# Designing a minibinder for a Vibrio DUF2799 domain-containing protein

Target sequence: MKYYLLLAGLLAGCSSQAPMSDDSNAWQNYGFEQGKTGQIELTIAELKEQSEHAITDTLYTSYRDGYVAGVQQYCSQDPYELGIRHRPYRGVCDDMNPNFGDRYRQGDAWDDGIMMD

Starting binder: DHFEDVKFTVKFKGKEYIAVIRANVASPESPNLFIGVFVRPKGEKKYHKLLIKVPAKTEEERKKIYDKFVKNREKIAKEFLKELQ

Backbone model:
């Protein structure tokens, strides 16, 4: 009983939802959080599909500005460590750092072949 | 840098465990050494992994640090097994 109510509340409160507002700062923060977690940048068409709120070119620009800042922060981390920890990598750093993906794959393969008796 | 894996057994609370210590670096210029401590009960296939990141800029520092982990490997493995309980 109570587990179902908690799960429903958590899903409804997920921070991954697009803003319900015309506030440019809200859209910038939404973009920043997506970039900071290494999510792929959404297109305006994708945002219009996901958002109950009307999205203008101005709000989309705010989203993109936030995303660029967030993804720059995400891409400042050590890709080898990201791979060693087996965290997902969606390729968002490869344009600004061509070696990022290769370092990630090296780390991800680090514990391959631990074989026991 | 190349570090040989060290595989050993350890007894903890009356049970035998298989353990491995491994180290690696991203590149010769890496500011960090990554040490993995892997443990499993004897007879099981899946390892539990503890990852340790240690600042170490030179090959000499990395070798010294790894040698210390290997020398103390039983203590380190037992501390990790205690955390898993």
């Amino acid at each position: 009983m109570k587990y179902y109510l908690l799960l429903a509340g958590l899903l409804a409160g997920c921070s991954s939802q697009a803003p319900m507002s015309d506030d440019s700062n809200a859209w910038q923060n939404y973009g920043f959080e997506q970039g900071k977690t290494g999510q792929i940048e959404l297109t305006i068409a994708e945002l219009k599909e996901q958002s109950e709120h009307a999205i203008t070119d101005t709000l989309y620009t705010s989203y993109r500005d936030g995303y660029v800042a967030g993804v720059q922060q995400y891409c400042s981390q050590d890709p080898y460590e990201l791979g060693i920890r087996h965290r997902p990598y969606r390729g968002v750093c490869d344009d600004m750092n061509p070696n990022f993906g290769d370092r990630y794959r090296q780390g991800d393969a680090w514990d391959d072949g631990i074989m026991m008796d | 840098d190349h570090f040989e894996d060290v595989k050993f057994t350890v007894k903890f609370k009356g049970k035998e465990y298989i353990a491995v210590i491994r180290a690696n670096v991203a590149s010769p210029e890496s500011p960090n050494l990554f040490i993995g401590v892997f443990v499993r009960p004897k007879g099981e296939k899946k390892y539990h992994k503890l990852l340790i990141k240690v600042p170490a800029k030179t090959e000499e520092e990395r070798k010294k640090i790894y040698d210390k982990f290997v020398k103390n490997r039983e203590k380190i493995a037992k501390e990790f097994l205690k955390e898993l309980q």

All structures and binding changes here are computed from modelled interfaces, not measured.

## Variant 1

Is mutating the binder's arginine 22 to glutamate, phenylalanine 38 to methionine and lysine 49 to histidine an upgrade over the parent sequence, the best design so far?

Prediction: No, it is a large downgrade, with no reliable pose. In the parent, Arg22 hydrogen-bonds to the backbone of target Trp110, Phe38 lies against that residue, and Lys49 forms a salt bridge with target Asp111. Removing positive charge and adding negative charge plausibly suits this acidic stretch poorly.

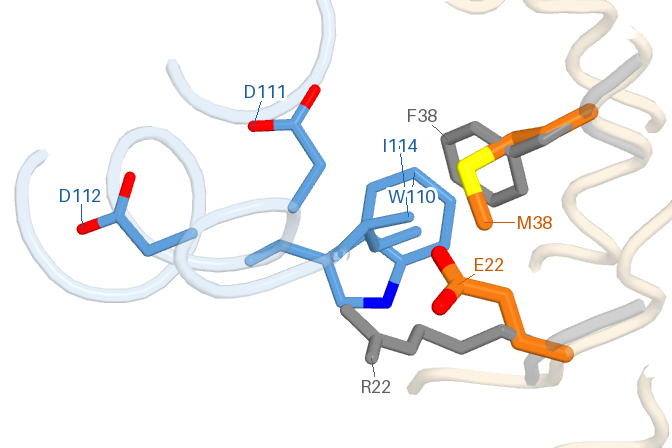
Arginine 22 to glutamate and phenylalanine 38 to methionine, overlaid on the parent's pose near target Trp110, Asp111 and Ile114, with old side chains gray, new ones orange and target residues blue. Here and below, any dashes link polar atoms that lie close in one sampled model; some don't hold up in repeat predictions, and the text doesn't count them.

## Variant 2

What does mutating threonine 9 to asparagine, glycine 36 to alanine and phenylalanine 38 to leucine do to the strength of the complex?

Prediction: It weakens it, and the binder's placement becomes uncertain. Binder Thr9 has no lasting contact and Gly36 only grazes the target, whereas Phe38 rests on target Trp110, Asp111 and Ile114. Leucine may cover that surface less well than an aromatic ring.

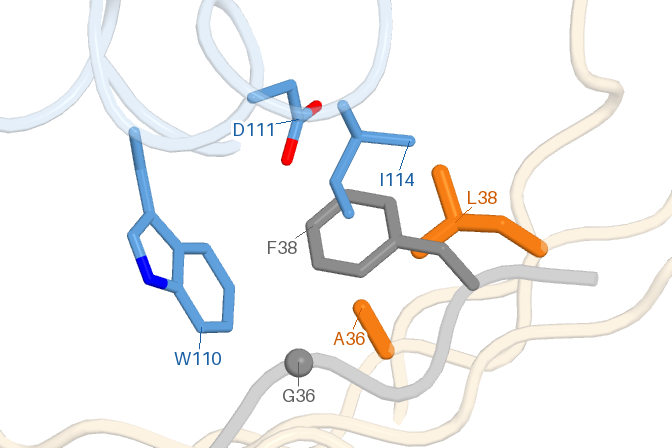
Phenylalanine 38 to leucine and glycine 36 to alanine, with target Trp110, Asp111 and Ile114.

## Variant 3

Does the variant with serine 27 to tyrosine and glycine 36 to lysine outperform the parent sequence at binding?

Prediction: No, it underperforms. Binder Ser27 and Gly36 only brush target Arg103 and Trp110, respectively. Both replacements are much larger, but without a dependable pose the contacts cannot explain the loss.

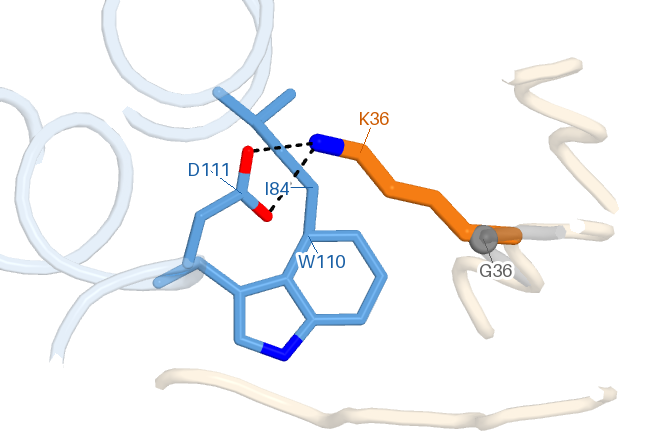
Glycine 36 to lysine, with target Ile84, Trp110 and Asp111.

## Variant 4

Is mutating alanine 26 to arginine, tyrosine 47 to phenylalanine and leucine 51 to arginine expected to enhance or reduce affinity?

Prediction: It is expected to reduce it, and no clear pose emerges. In the parent, Ala26 touches target Tyr80, Tyr47 touches target Ile114, and Leu51 sits against target Ile84, Arg85 and Trp110. Arginine at 51 would bring positive charge to a largely nonpolar contact beside another arginine, a possible source of the loss.

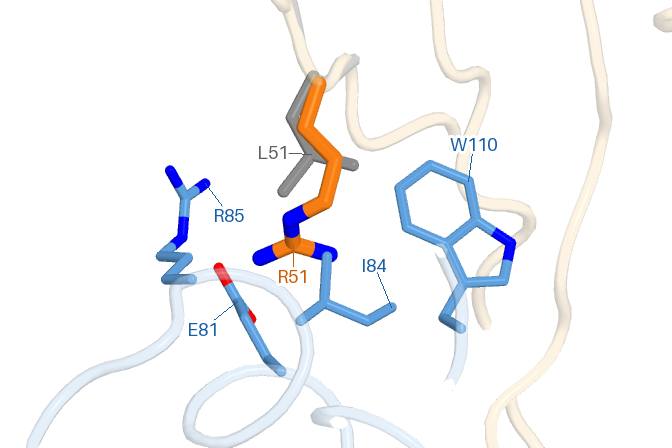
Leucine 51 to arginine, overlaid on the parent's pose near target Ile84, Arg85 and Trp110.

## Variant 5

In what direction, if any, would alanine 23 to glycine, glycine 36 to lysine and phenylalanine 38 to tyrosine move binding?

Prediction: Upward, and this becomes the parent sequence. On the binder's third strand, Lys36 reaches where glycine could not, lying against target Trp110, forming a salt bridge with Asp111 and hydrogen-bonding to the Ile84 backbone. Binder Tyr38 keeps a ring against target Ile114 and adds a hydrogen bond to Asp111. Position 23 still only grazes the target.

Elsewhere, binder Arg22 gains a hydrogen bond to the target's Asp112 backbone and binder Glu29 pairs with target Arg103, while the binder's Asn24 loses its hydrogen bond to target Tyr80. Better partners for Asp111 may explain the gain, though Lys36 also appears in the weaker variant 3 and no mutation is isolated.

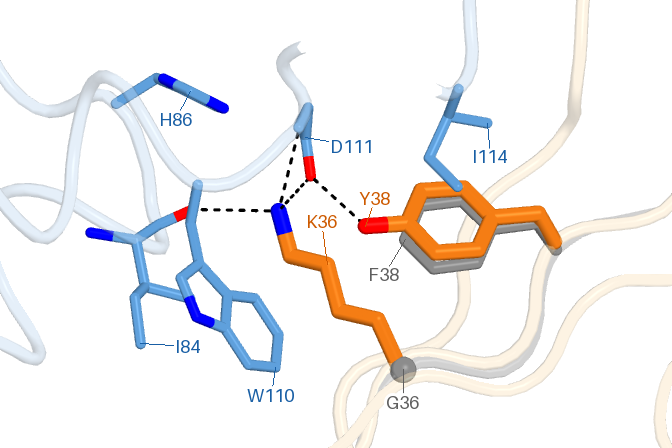
Phenylalanine 38 to tyrosine and glycine 36 to lysine, with target Ile84, Trp110, Asp111 and Ile114.

## Variant 6

Is the variant with aspartate 1 to tryptophan and proline 28 to glutamine predicted to strengthen or weaken binding?

Prediction: It should weaken it greatly, with no settled pose. Binder Asp1 and Pro28 only skim target Trp110 and Arg103, so lost contacts explain little. Proline may help hold its loop in shape.

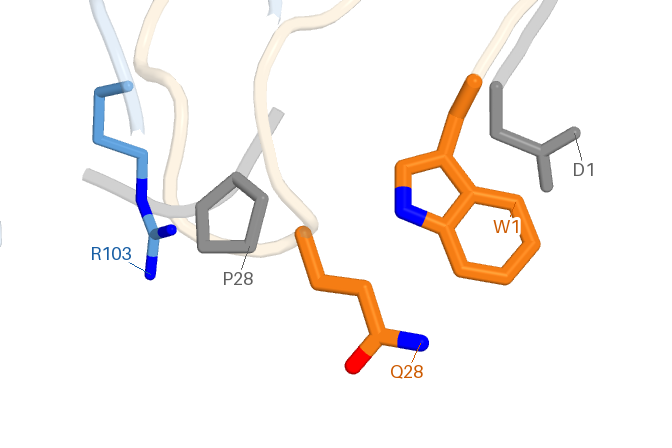
Aspartate 1 to tryptophan and proline 28 to glutamine, overlaid on the parent's pose with target Arg103.

## Variant 7

Is aspartate 1 to glutamate with phenylalanine 34 to tyrosine an upgrade for binding?

Prediction: No, it is a steep downgrade, and the pose is unreliable. Binder Asp1 is peripheral, while Phe34 lies against the target helix bearing Tyr80, Glu81 and Ile84. Both mutations are conservative, and the contacts leave the drop unexplained.

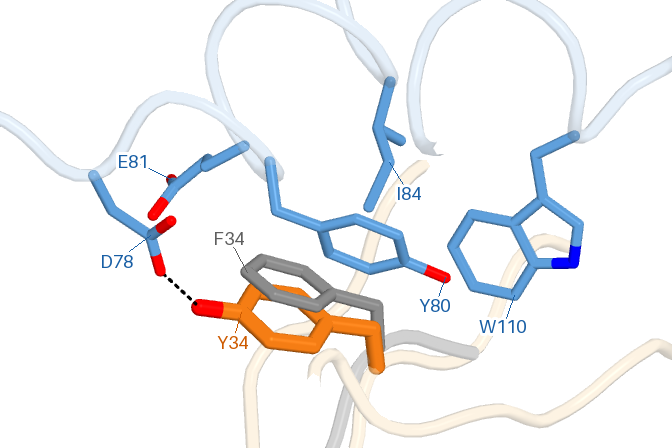
Phenylalanine 34 to tyrosine, with target Tyr80, Glu81 and Ile84.

## Variant 8

What do serine 27 to tyrosine and arginine 62 to lysine do to the strength of the complex?

Prediction: They weaken it sharply. Binder Ser27 touches target Tyr80, and tyrosine extends this to Arg103 and a hydrogen bond with Asp78. Position 62, in the binder's helix, has no stable contact either way. Binder Arg40 loses its salt bridge to target Asp117, but the contacts do not readily account for so large a fall.

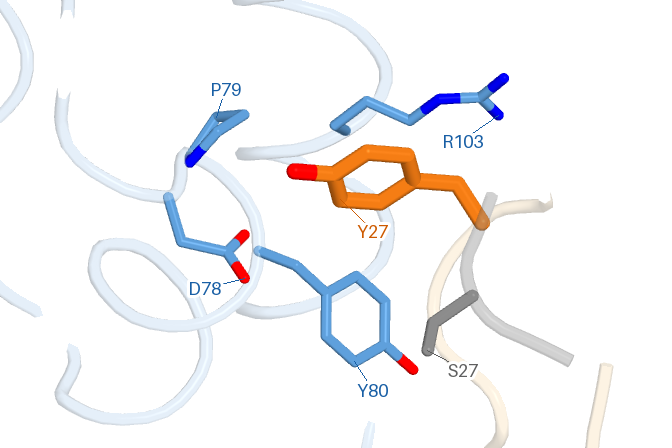
Serine 27 to tyrosine, with target Asp78, Tyr80 and Arg103.

## Variant 9

Does the variant with serine 30 to leucine, phenylalanine 34 to tyrosine and lysine 36 to tyrosine outperform the parent sequence?

Prediction: No, it underperforms badly and cannot be placed with confidence. Leucine cannot reproduce binder Ser30's hydrogen bond to target Asp78, nor tyrosine binder Lys36's salt bridge to target Asp111. Losing partners for these acidic residues may matter more than the hydroxyl added at 34.

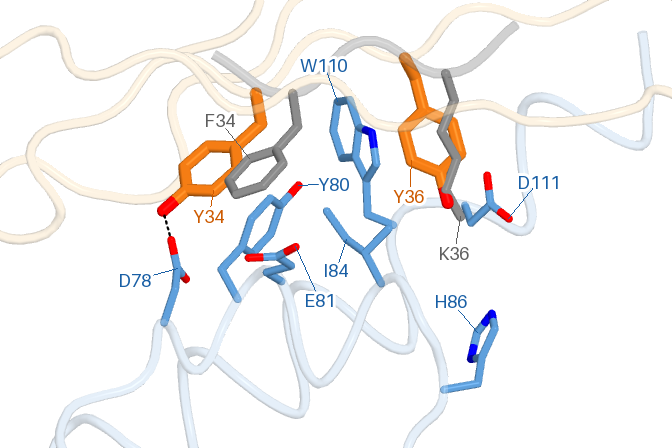
Phenylalanine 34 to tyrosine and lysine 36 to tyrosine, with target Tyr80, Ile84, Trp110 and Asp111.

## Variant 10

Is mutating serine 27 to tyrosine, tyrosine 47 to serine and tyrosine 66 to phenylalanine expected to enhance or reduce affinity?

Prediction: It is expected to enhance it, and all three mutations carry forward. Binder Tyr27 keeps serine's contact with target Tyr80 and reaches Gln106, packing against it and forming a hydrogen bond. Binder Ser47 gives up tyrosine's contact with target Ile114 and hydrogen bond to Asp117, while position 66 stays outside the interface. Binder Phe3 now meets target Trp110.

Tyr27 also occurs in the weaker variants 3 and 8, so any benefit seems to depend on the accompanying mutations.

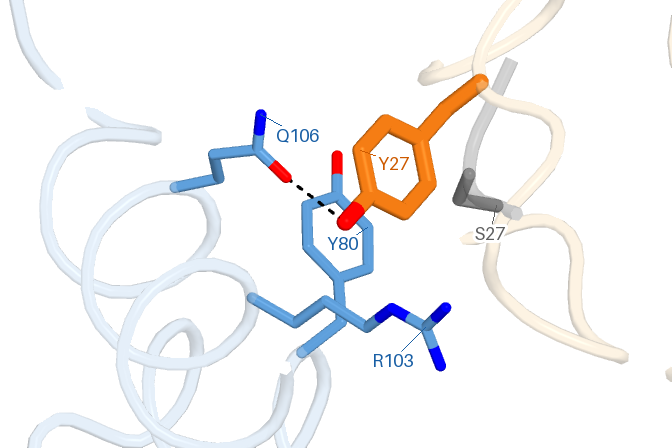
Serine 27 to tyrosine, with target Tyr80, Arg103 and Gln106.

## Variant 11

Which way, if any, would valine 37 to leucine, glutamate 44 to phenylalanine and arginine 62 to lysine move binding?

Prediction: Far downward. None of these positions holds a target contact before or after, yet binder Phe3 loses target Trp110 and binder Tyr27 loses target Gln106. The effect is presumably indirect, perhaps through the binder's fold. Lys62 is shared with variant 8 but is never tested alone.

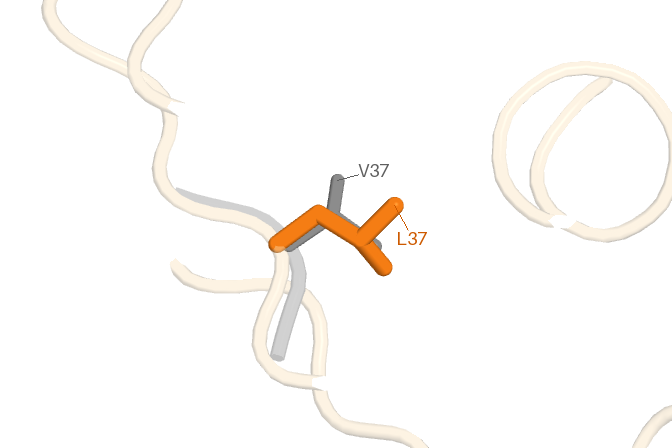
Valine 37 to leucine, with no target residue near enough to draw.

## Variant 12

Is the variant with arginine 22 to methionine, serine 30 to arginine and lysine 53 to glutamate predicted to strengthen or weaken binding?

Prediction: It should weaken it severely, leaving no trustworthy pose. Methionine cannot make binder Arg22's hydrogen bonds to the target's Trp110 and Asp112 backbone. Arginine displaces the small serine that bonds to target Asp78, and binder Glu53 would face target Glu81 with like charge where lysine forms a salt bridge. Any of these could contribute.

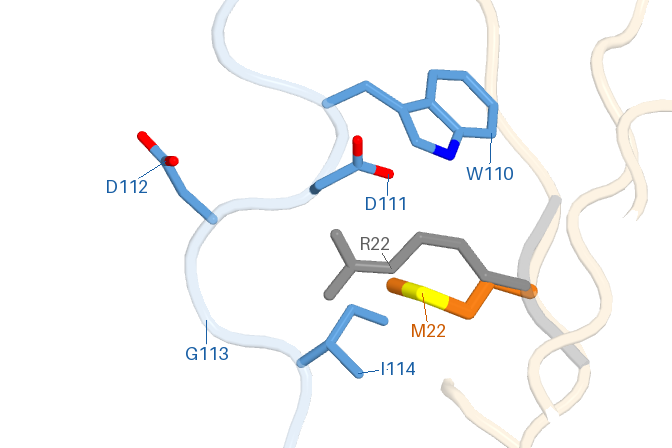
Arginine 22 to methionine, overlaid on the parent's pose near target Trp110, Asp112 and Ile114.

## Variant 13

Is mutating arginine 22 to glutamine, glutamate 29 to glycine and lysine 36 to alanine an upgrade for binding?

Prediction: No, it is a major downgrade with an uncertain pose. The mutations remove the charges that pair binder Glu29 with target Arg103 and binder Lys36 with target Asp111. Glutamine at 22 can donate hydrogen bonds but is shorter than arginine and neutral. Together, these changes probably strip away too much charge complementarity.

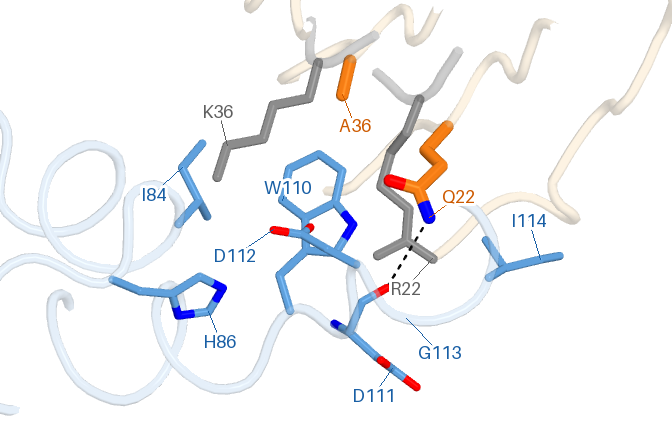
Arginine 22 to glutamine and lysine 36 to alanine, with target Trp110, Asp111, Asp112 and Ile114.

## Variant 14

What do valine 39 to tyrosine and leucine 51 to methionine do to the strength of the complex?

Prediction: They weaken it greatly. Local contacts hardly change: binder position 39 still grazes target Met116, and Met51, like leucine, lies on target Ile84 and Arg85. However, binder Phe3 and Asn24 leave target Trp110, and binder Tyr27 loses its hydrogen bond to target Gln106, suggesting a subtle shift in fit.

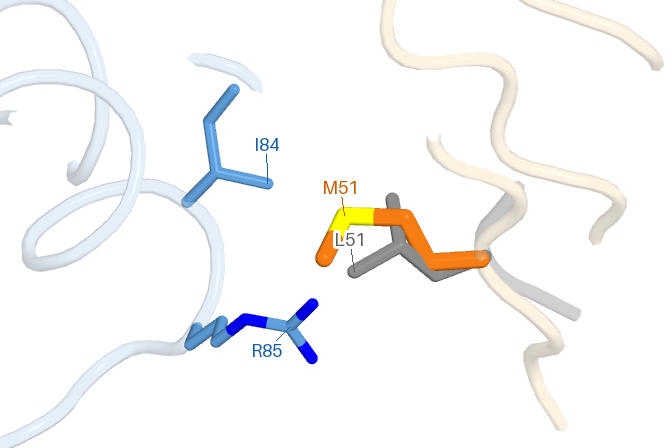
Leucine 51 to methionine, with target Ile84 and Arg85.

## Variant 15

Does the variant with tyrosine 27 to aspartate and phenylalanine 34 to tyrosine outperform the parent sequence?

Prediction: No, they perform about alike, and the parent stays. Binder Asp27 trades tyrosine's contacts with target Tyr80 and Gln106 for a salt bridge to Arg103. Binder Tyr34 keeps phenylalanine's packing and adds a hydrogen bond to target Glu81, while binder Ser30 loses its bond to target Asp78. Gains and losses may cancel. Tyr34 appears tolerable here, unlike the combinations in variants 7 and 9.

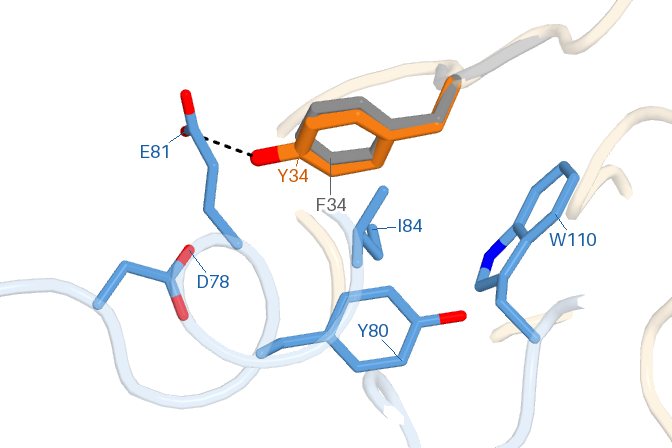
Phenylalanine 34 to tyrosine, with the parent overlaid on the new pose near target Tyr80, Glu81 and Ile84.

## Variant 16

Is valine 25 to proline with lysine 49 to phenylalanine expected to enhance or reduce affinity?

Prediction: It is expected to enhance it, giving a new parent sequence. Binder position 49 loses its salt bridge to target Asp111, and neither new residue holds a steady target contact. Binder Asn24 and Phe34 also lose some packing, so contacts do not explain the gain. Proline might stiffen its loop, and binder Lys36 and Tyr38 still engage Asp111.

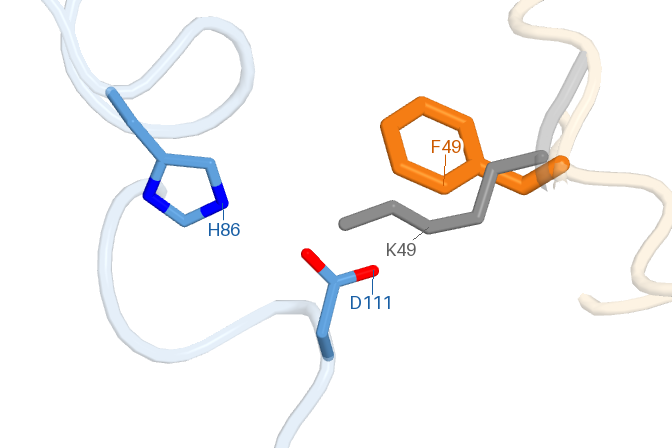
Lysine 49 to phenylalanine, with target His86 and Asp111.

## Variant 17

In what direction, if any, would glutamate 29 to leucine and lysine 36 to glycine move binding?

Prediction: Steeply downward. Binder Leu29 still touches target Arg103 but cannot form glutamate's salt bridge. Binder Gly36 loses lysine's salt bridge to target Asp111 and only brushes Trp110. Binder Asn24 and Phe34 regain contact with target Trp110, apparently too little to offset the missing charge pairs.

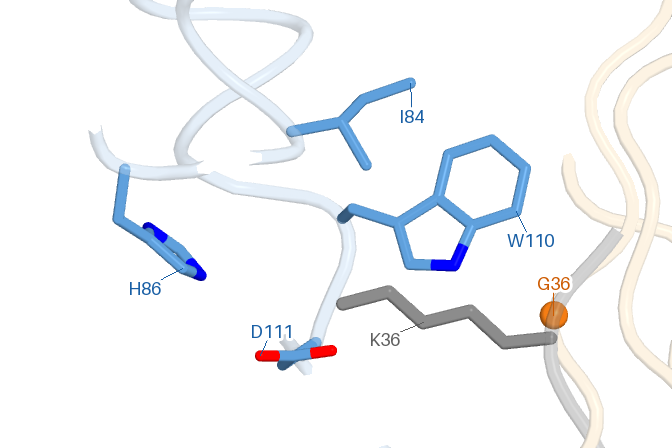
Lysine 36 to glycine, with target Ile84, Trp110 and Asp111.

## What the predictions favor

The best design is variant 16, which also carries the mutations of variants 5 and 10. It is predicted to bind far better than the starting binder, with a confidently modelled interface.

Final binder: DHFEDVKFTVKFKGKEYIAVIRGNPAYPESPNLFIKVYVRPKGEKKSHFLLIKVPAKTEEERKKIFDKFVKNREKIAKEFLKELQ

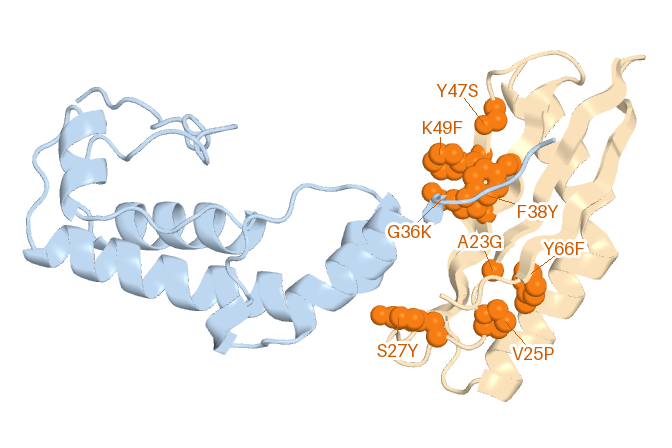
The final complex, with the target pale blue, the binder pale orange and side chains changed from the start as orange spheres.

The predictions favor long, positively charged side chains and hydrogen-bond donors around the target's Trp110, Asp111 and Asp112. Binder Arg22 bonds to the backbone there, while Lys36 and Tyr38 engage Asp111. The neighboring target Ile114 and Met116 take nonpolar cover from binder Ile18, Val20 and the Tyr38 ring, and binder Arg40 bonds to the Met116 backbone.

Along the target helix from Tyr80 to Arg85, the favored binder residues are an aromatic at 34, leucine at 51 and lysine at 53, opposite target Glu81. The binder's loop supplies an acid at 29 for target Arg103, a small hydroxyl at 30 for target Asp78, and a tyrosine at 27 whose value seems to depend on context.

The predictions argue against removing or reversing the charges at binder positions 22, 29, 36 and 53, or giving up the ring at 38, although these changes are only tested in combination. Not every salt bridge is needed, as position 49 shows, and mutations away from the interface should not be assumed harmless.